# Nanobody replacements against monooxygenase YcnE

Target, monooxygenase YcnE from Methanimicrococcus: MLIVNAVIKIKPGTEKEFLEKVQPLITASRKDEGCLSYALFKSTEEENSFMMIEQWENPEMLEKHSQQPHYLKFGEDAGPLMAAELSIQAYPVAD

Starting binder, a 120-residue nanobody (VHH): DVQLVESGGGLVQAGGSLRLSCAASGFTVSDNLMYWGRQAPGKGREWVSFISAGEGDPAYASSVKGRFTISRDNAKNTLYLQMNNLKPEDTALYYCAKADVNGILLSISWGQGTQVTVSS

Computed backbone of the complex, before any changes:
């Protein structure tokens, strides 16, 4: 099992649009093969900062997810809203 | 440019050992999620082992756990896979990969692979 923490930092004033664009991604990603969980969290201390916390069966399922139409669509829609490049940390979990 | 060049494959008898290397350029191995995958003839790719960034915790597929060890040498910017007690079912093209980022998207960069053939 693989845990993924993806930090998302958006431009000031874009939160409403970002949340509208990210919701279809979340809904579709929860149905992707090997997705065990997929949830967005907002920082309580840093404005315009979010974390997507994900769990995947293995790295192959994460790779397949990165090629899905809903993932690529989100990249197109949310790219202009980003203040920084996506920051990803991934960790193994013992079964 | 990101490059991953695997080496160390070959023909080995069952029960033998090989050490694969993945020489990396264009990025720092220790800053990235790195993994080994393999593809046997007529099959899809499967993951073998991965190591997280930083001091890095390793993980292994159940089929190789206890036999394979992933490691890296930061001075050489190189990822390794030590393969012990090899079995015929370990025969595959072995490739290293890194998680990459393109804007807000994750993408995967792969090497061309190195062939491992285990004879019975």
């Amino acid at each position: 099992m693989l845990i993924v923490n993806a930090v998302i930092k958006i431009k000031p004033g874009t939160e409403k649009e970002f949340l509208e664009k990210v919701q279809p991604l979340i809904t579709a990603s929860r149905k992707d093969e090997g997705c065990l969980s997929y949830a967005l969290f907002k920082s309580t201390e840093e404005e315009n900062s979010f974390m997507m916390i994900e769990q995947w069966e293995n790295p192959e399922m994460l790779e397949k997810h990165s090629q899905q139409p809903h993932y690529l669509k989100f990249g197109e829609d949310a790219g202009p809203l980003m203040a920084a490049e996506l920051s990803i940390q991934a960790y193994p979990v013992a079964d | 440019d990101v490059q991953l060049v695997e080496s160390g494959g070959g023909l080995v008898q069952a029960g033998g050992s090989l050490r694969l290397s993945c020489a990396a350029s264009g990025f720092t191995v220790s800053d990235n999620l790195m993994y080994w995958g393999r593809q046997a003839p007529g099959k899809g790719r499967e993951w073998v082992s991965f190591i997280s960034a930083g001091e890095g915790d390793p993980a292994y597929a159940s089929s190789v756990k206890g036999r394979f060890t992933i490691s890296r040498d930061n001075a050489k910017n190189t990822l390794y896979l030590q393969m012990n007690n090899l079995k015929p079912e370990d025969t595959a093209l072995y490739y290293c990969a890194k998680a990459d980022v393109n804007g807000i998207l994750l993408s995967i960069s792969w090497g061309q692979g190195t062939q491992v053939t285990v004879s019975s």

The site combines a helical region of the target, from Pro59 to Gly79, with a loop and strand running from Met82 to Pro92 and the nearby Leu2. The binder's CDR3 lies against the helices and loop, CDR1 and CDR2 meet the strand, and framework residues contact target Asn58 to Glu63. Numbering is sequential along each chain and follows no antibody scheme.

All structures and binding changes described here come from computation, and none is a laboratory measurement. Each candidate makes one replacement in the best design so far.

## Val101 to Ile

Val101 in CDR3 rests against target Glu85, Leu86 and Ile88. In the prediction, Ile at this position seems unfavorable to binding, so Val stays.

The candidate has no reliable modelled placement on the target, so its contacts cannot be read. One extra methyl group may be more than the space allows.

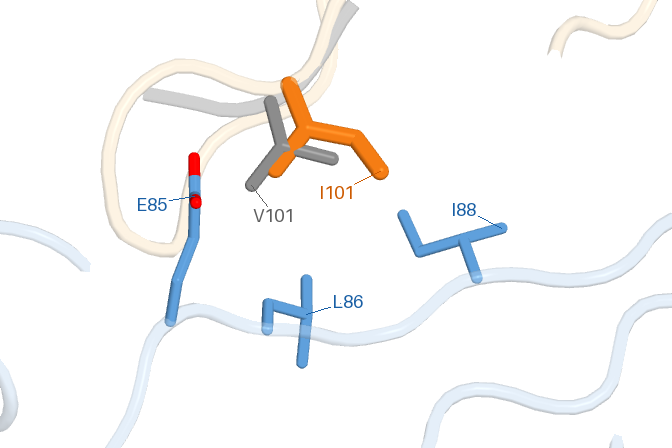
Val101 to Ile, with the old side chain in gray, the new one in orange, and target Glu85, Leu86 and Ile88 in blue. Here and below, any dashes link polar atoms that lie close in one sampled model; a bond that most other predictions lack is treated as absent in the text.

## Ser52 to Arg

Ser52 in CDR2 touches target Tyr91. With Arg in its place, predicted binding comes out weaker than for the starting design.

The arrangement of this complex is also uncertain. A long, charged side chain may be hard to fit where a small one meets the strand.

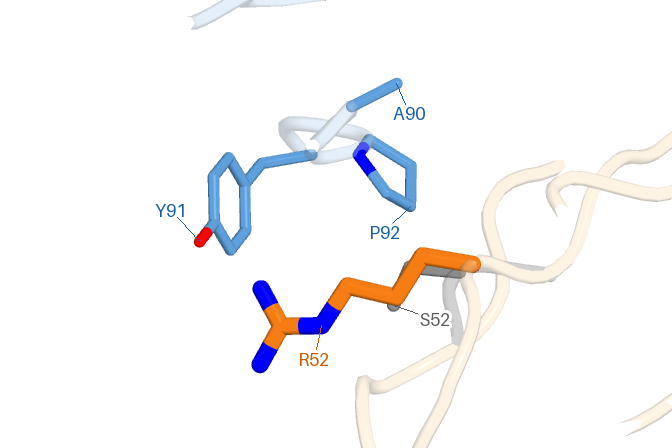
Ser52 to Arg beside target Ala90, Tyr91 and Pro92.

## Ile104 to Leu

The binder is changed by putting Leu in place of CDR3 Ile104, which lies against target Phe74, Gly75, Ala78 and Met82. What follows for computed binding is impairment.

No dependable pose emerges to explain this. Leu has the same size as Ile but branches farther from the backbone, which suggests that shape matters here.

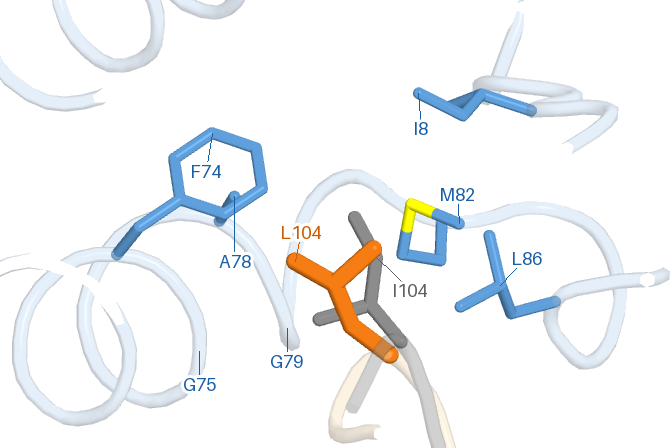
Ile104 to Leu among target Phe74, Gly75, Ala78 and Met82.

## Ala99 to Leu

Ala99 in CDR3 makes no consistent contact with the target. The Leu candidate behaves as an improved binder in the prediction and becomes the best design so far.

Leu99 reaches target Ile88. Elsewhere, binder Leu106 gains packing against target Tyr71, while binder Ile104 loses target Phe74. The longer side chain probably fills a hydrophobic gap that Ala leaves open.

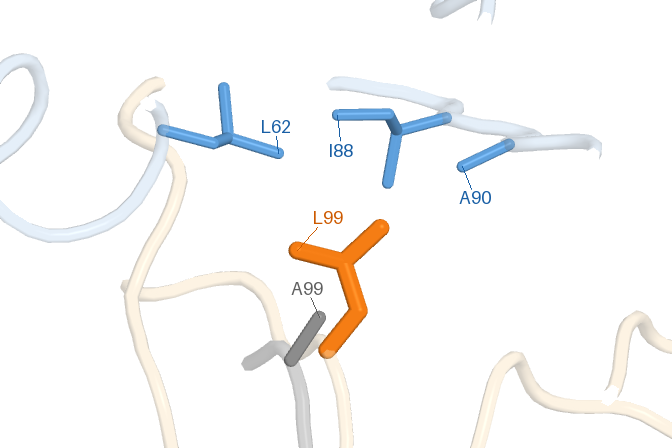
Ala99 to Leu near target Leu62, Ile88 and Ala90.

## Ile104 to Phe

With Leu99 in place, binder Ile104 contacts target Gly75, Ala78, Gly79 and Met82. In the Phe candidate, modelled recognition of the target is poorer.

Phe104 keeps those partners and adds target Leu86 and a backbone hydrogen bond to target Tyr71. Nearby CDR3 residues also gain contacts, but binder Glu46 and Trp47 lose their backbone hydrogen bonds to target Glu60, and binder Asp57 leaves target Pro92. Making room for the ring may shift the whole binder.

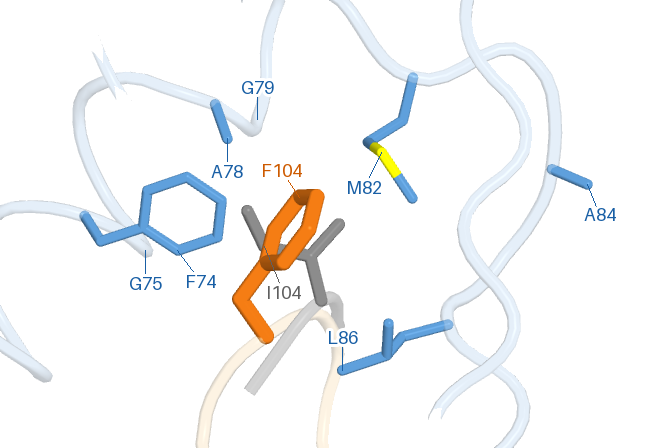
Ile104 to Phe among target Gly75, Ala78, Met82 and Leu86.

## Ser52 to Met

Ser52 has target Tyr91 as its only partner. Should the binder carry Met here, its affinity for the target is expected to fall.

Met52 spreads across target Ala90, Tyr91 and Pro92. Despite some gains elsewhere, binder Glu46, Asp57 and Leu106 lose contacts with target Glu60, Pro92 and Tyr91, respectively. Together with the Arg result, this suggests that a long side chain here disturbs how the binder sits.

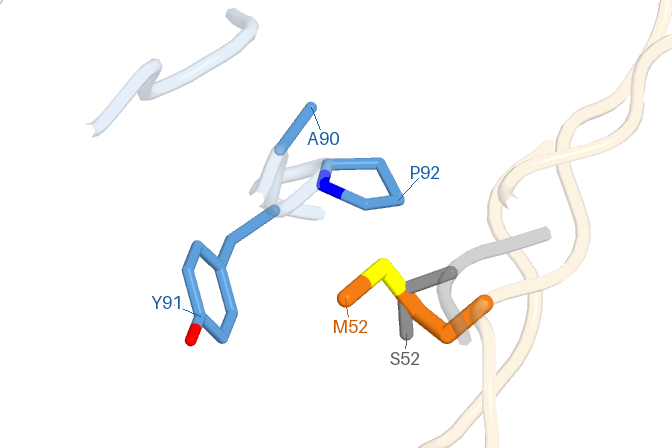
Ser52 to Met beside target Ala90, Tyr91 and Pro92.

## Gly103 to Arg

Gly103 in CDR3 forms a backbone-to-backbone hydrogen bond with target Leu86. Placed in the best design so far, Arg seems highly unfavorable to predicted binding.

That bond survives, but the new side chain finds no partner. Binder Trp47 loses its contacts with target Glu60, and binder Asp57 loses target Pro92. Gly may permit a loop conformation, or a close approach, that Arg cannot match.

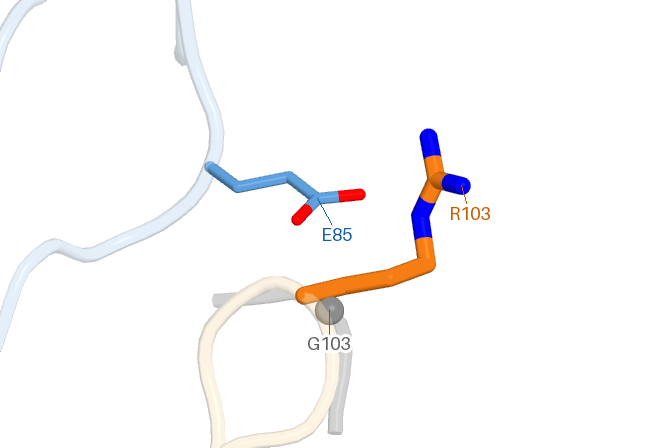
Gly103 to Arg next to target Glu85.

## Leu106 to Thr

Leu106 in CDR3 nestles among target Leu62, Ser66, Tyr71 and Ile88, with a backbone hydrogen bond to Tyr71. With Thr, computed binding comes out weaker than for the best design so far.

Thr106 keeps the backbone bond and adds another hydrogen bond to target Tyr71, but the packing at this position disappears. The polar contact apparently does not repay the loss of buried hydrophobic surface.

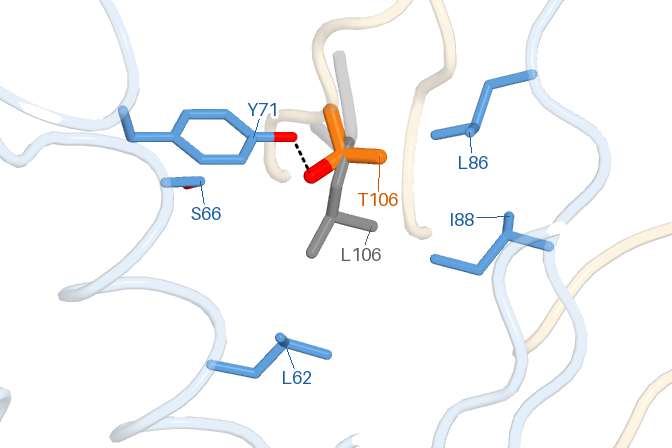
Leu106 to Thr among target Leu62, Ser66, Tyr71 and Ile88.

## Val101 to Gly

The binder is changed by replacing Val101, now against target Glu85 and Leu86, with Gly. The predicted consequence is impaired binding.

Gly101 only grazes target Leu86 and Ile88, although binder Leu99 picks up target Leu62. Removing the side chain probably costs packing and loosens the loop. Since Ile also fares worse, Val appears to be near the preferred size.

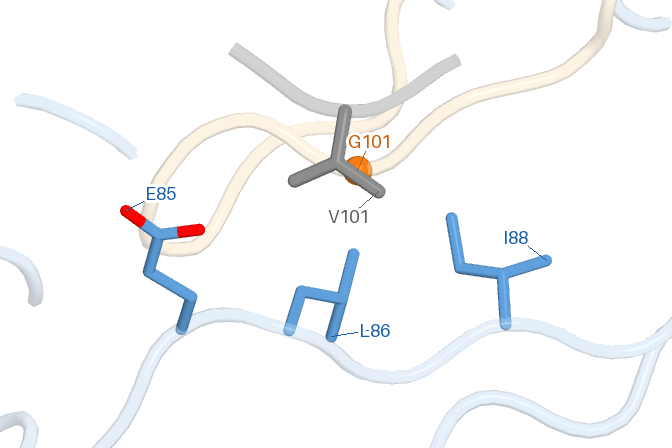
Val101 to Gly beside target Glu85, Leu86 and Ile88.

## Ile104 to Val

Ile104 covers target Gly75, Ala78, Gly79 and Met82. The Val candidate behaves in the prediction as about equivalent to the best design so far, and Ile is kept.

Val104 touches only target Gly75 and Met82, at no evident cost. Unlike Leu and Phe, both Val and Ile branch at the beta carbon, and that compact shape may suit a helix face lined with Gly and Ala.

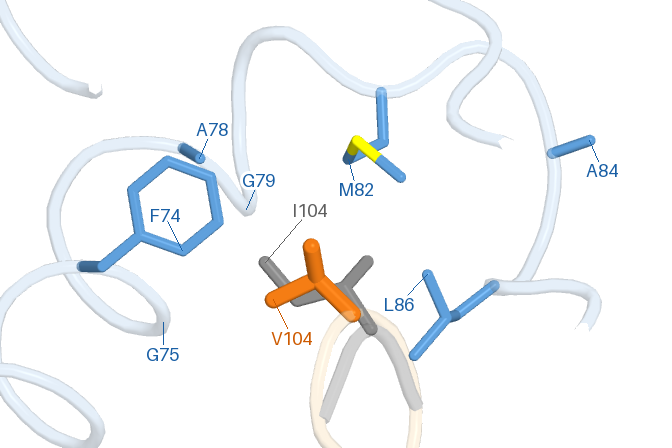
Ile104 to Val among target Gly75, Ala78, Gly79 and Met82.

## Ala59 to Met

Binder Ala59, in CDR2, just brushes target Pro92. In the Met candidate, predicted recognition is intact but no better, so Ala stays.

Met59 reaches target Met1 and Pro92, and binder Ile104 regains target Phe74. Meanwhile binder Tyr35 loses target Pro59, and binder Glu46 loses its bond to target Glu60. The gains and losses plausibly cancel.

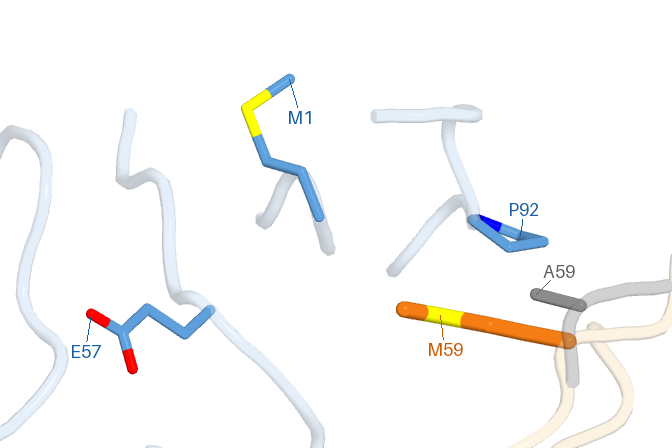
Ala59 to Met near target Met1, Glu57 and Pro92.

## Leu33 to Phe

Leu33 in CDR1 leans on target Ala90. Should the binder carry Phe here, its affinity is predicted to rise sharply. This candidate, which also has Leu99, becomes the best design so far.

Phe33 holds on to target Ala90 and extends to target Leu2, with no contacts lost elsewhere. The flat ring probably bridges these two nonpolar strand residues without displacing its neighbors.

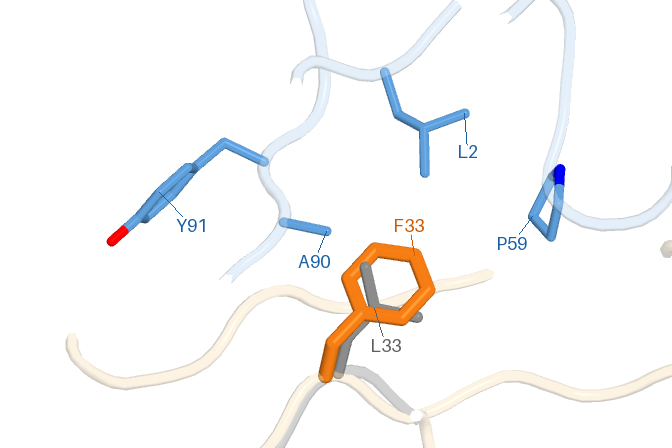
Leu33 to Phe near target Leu2, Pro59, Ala90 and Tyr91.

## Ile108 to Asn

Ile108 in CDR3 lies along target Glu63. Asn, when placed in the best design so far, seems strongly unfavorable to modelled binding.

Asn108 still touches target Glu63, but binder Leu106 loses target Ser66 and binder Glu46 loses its bond to target Glu60. Although Glu carries a charge, the stem of its side chain is hydrocarbon, and a small polar amide may cover it poorly.

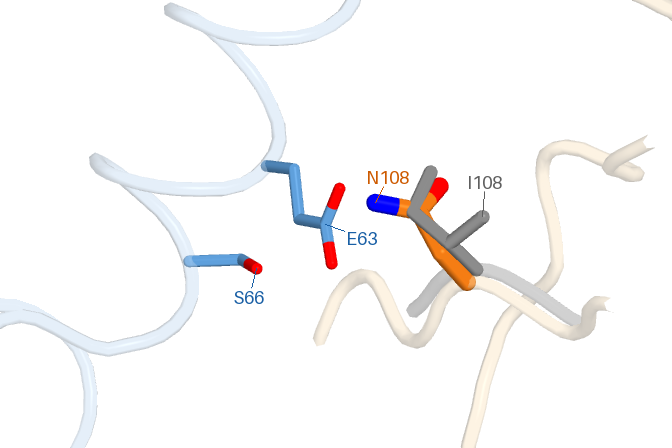
Ile108 to Asn beside target Glu63 and Ser66.

## Asp57 to Leu

Asp57 in CDR2 sits against target Pro92. With Leu, predicted binding comes out about equal to the best design so far, and the replacement is not carried forward.

Leu57 makes the same contact and nothing else changes. Charge seems to matter little at this position.

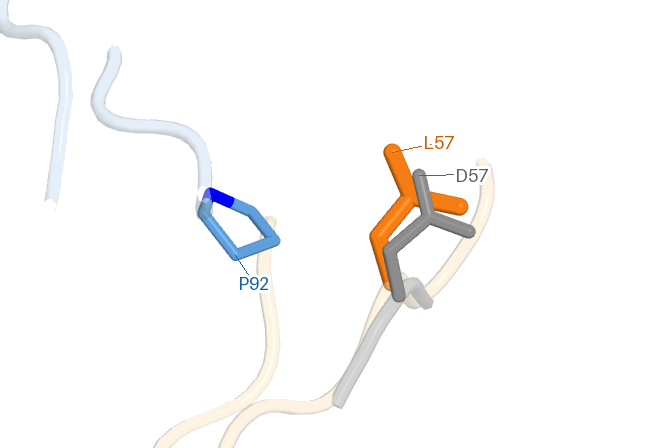
Asp57 to Leu next to target Pro92.

## Phe33 to Tyr

The binder is changed by substituting Tyr for Phe33, which spans target Leu2 and Ala90. What follows is a large impairment of computed binding.

Tyr33 keeps only target Ala90, and a salt bridge between binder Lys65 and target Asp95 is lost. The added hydroxyl probably lacks room or a polar partner in this patch and moves the ring off target Leu2.

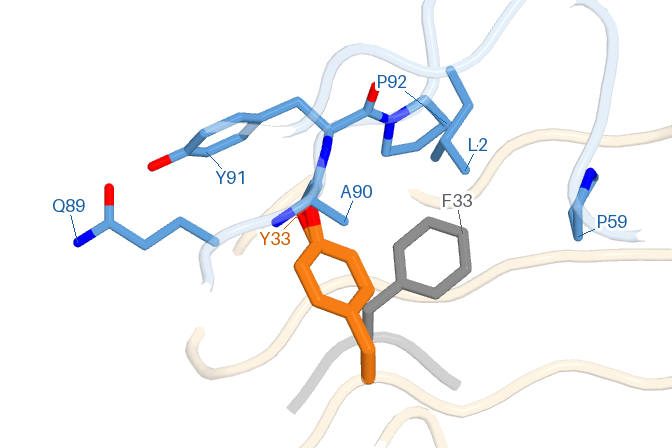
Phe33 to Tyr near target Leu2, Pro59 and Ala90.

## Phe33 to Trp

Here Trp replaces Phe33 and its ring against target Leu2 and Ala90. The candidate behaves as a compromised binder in the prediction, so Phe stays.

Trp33 keeps both partners and adds target Pro59, while binder Phe50 gains target Tyr91. These contacts do not explain the decline, though the larger ring may fit with some strain.

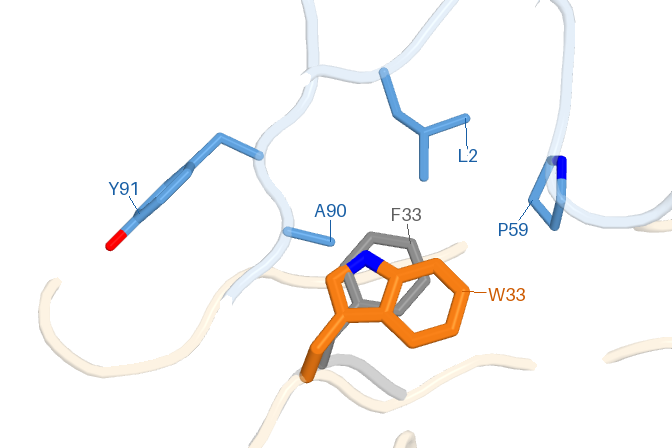
Phe33 to Trp near target Leu2, Pro59, Ala90 and Tyr91.

## Leu106 to Trp

Leu106 occupies the space between target Leu62, Ser66, Tyr71 and Ile88. In the Trp candidate, predicted recognition of the target is far poorer.

Trp106 retains every contact and adds a hydrogen bond to target Tyr71, so the contacts alone give no reason. Read alongside Thr, the result suggests a pocket that Thr underfills and Trp overcrowds.

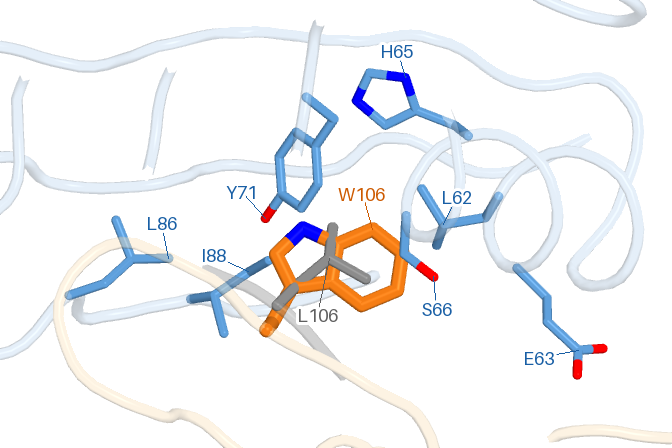
Leu106 to Trp among target Leu62, Ser66, Tyr71 and Ile88.

## Leu99 to Tyr

Leu99 presses against target Ile88. Should the binder carry Tyr instead, its affinity is expected to drop.

Tyr99 trades target Ile88 for Leu62 and Ala90. Binder Leu105 and Leu106 also lose packing against target Leu72 and Tyr71, respectively. The long, rigid ring may overshoot the gap and ease CDR3 away from the helix.

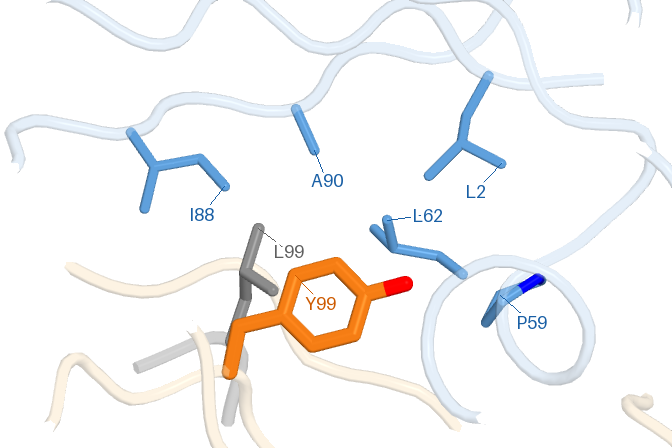
Leu99 to Tyr near target Leu62, Ile88 and Ala90.

## Ile108 to Phe

Ile108 contacts only target Glu63. Placed in the best design so far, Phe seems favorable to predicted binding, and it is carried forward.

Phe108 covers target Leu62 as well as Glu63. Contacts with target Glu60 rearrange: binder Tyr35 gains a hydrogen bond to it, while binder Glu46 and Trp47 lose their backbone bonds and Trp47 its packing. The broader nonpolar surface probably accounts for the gain, in keeping with the poor result for Asn.

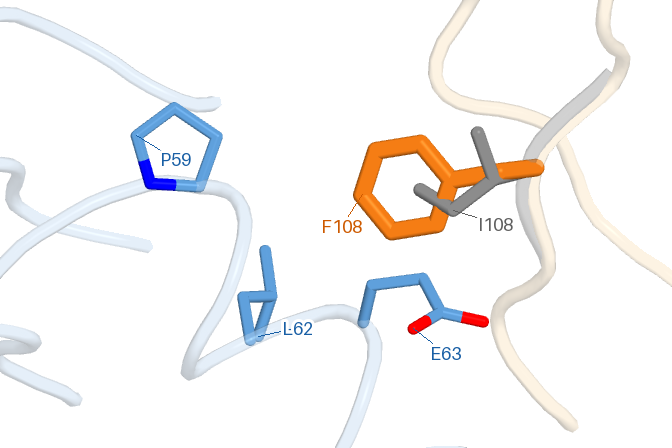
Ile108 to Phe beside target Pro59, Leu62 and Glu63.

## Leu33 to Phe, Ala99 to Leu and Ile108 to Phe together

The best design overall: DVQLVESGGGLVQAGGSLRLSCAASGFTVSDNFMYWGRQAPGKGREWVSFISAGEGDPAYASSVKGRFTISRDNAKNTLYLQMNNLKPEDTALYYCAKLDVNGILLSFSWGQGTQVTVSS

With these three replacements, the binder is predicted to bind far better than the starting design, and its interface is modelled with confidence.

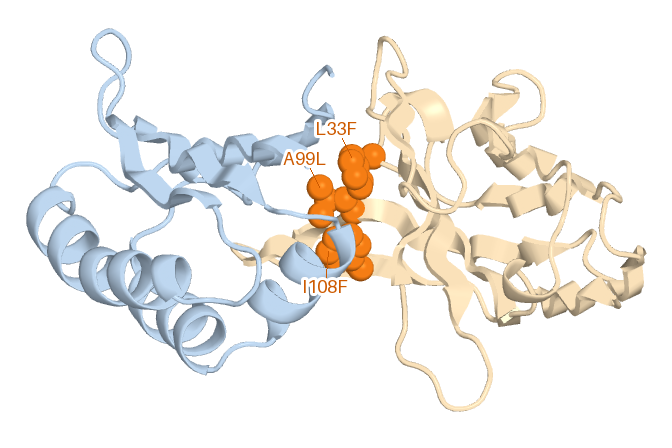
The whole final complex, with the target in pale blue, the binder in pale orange, and binder Phe33, Leu99 and Phe108 as orange spheres.

## What this target wants from a binder

The predictions favor a hydrophobic CDR3 with closely fitted side chains. On the binder, that means Leu99 against target Ile88, Val101 against target Glu85 and Leu86, and Leu106 between target Leu62, Ser66, Tyr71 and Ile88. Binder position 104 does best with beta-branched Ile or Val, and position 108 with Phe over target Leu62 and Glu63. Gly is favored over Arg at binder position 103, where the backbone bonds to target Leu86. Binder Leu105, Trp47 and Phe50 also form part of the interface, but no candidate tests them.

Outside CDR3, the predictions favor Phe at binder position 33, against target Leu2, Pro59 and Ala90, and a small residue such as Ser at 52. Binder positions 57 and 59 tolerate the replacements tried without benefit.

The predictions disfavor long side chains at binder position 52, Tyr or Trp at 33, the aromatic rings tried at 99, 104 and 106, and small polar residues at 106 and 108. Even Ile at 101 and Leu at 104 carry a cost. Added contacts or hydrogen bonds often accompany weaker predicted binding, so a side chain is best judged by how well its size and shape fit the space.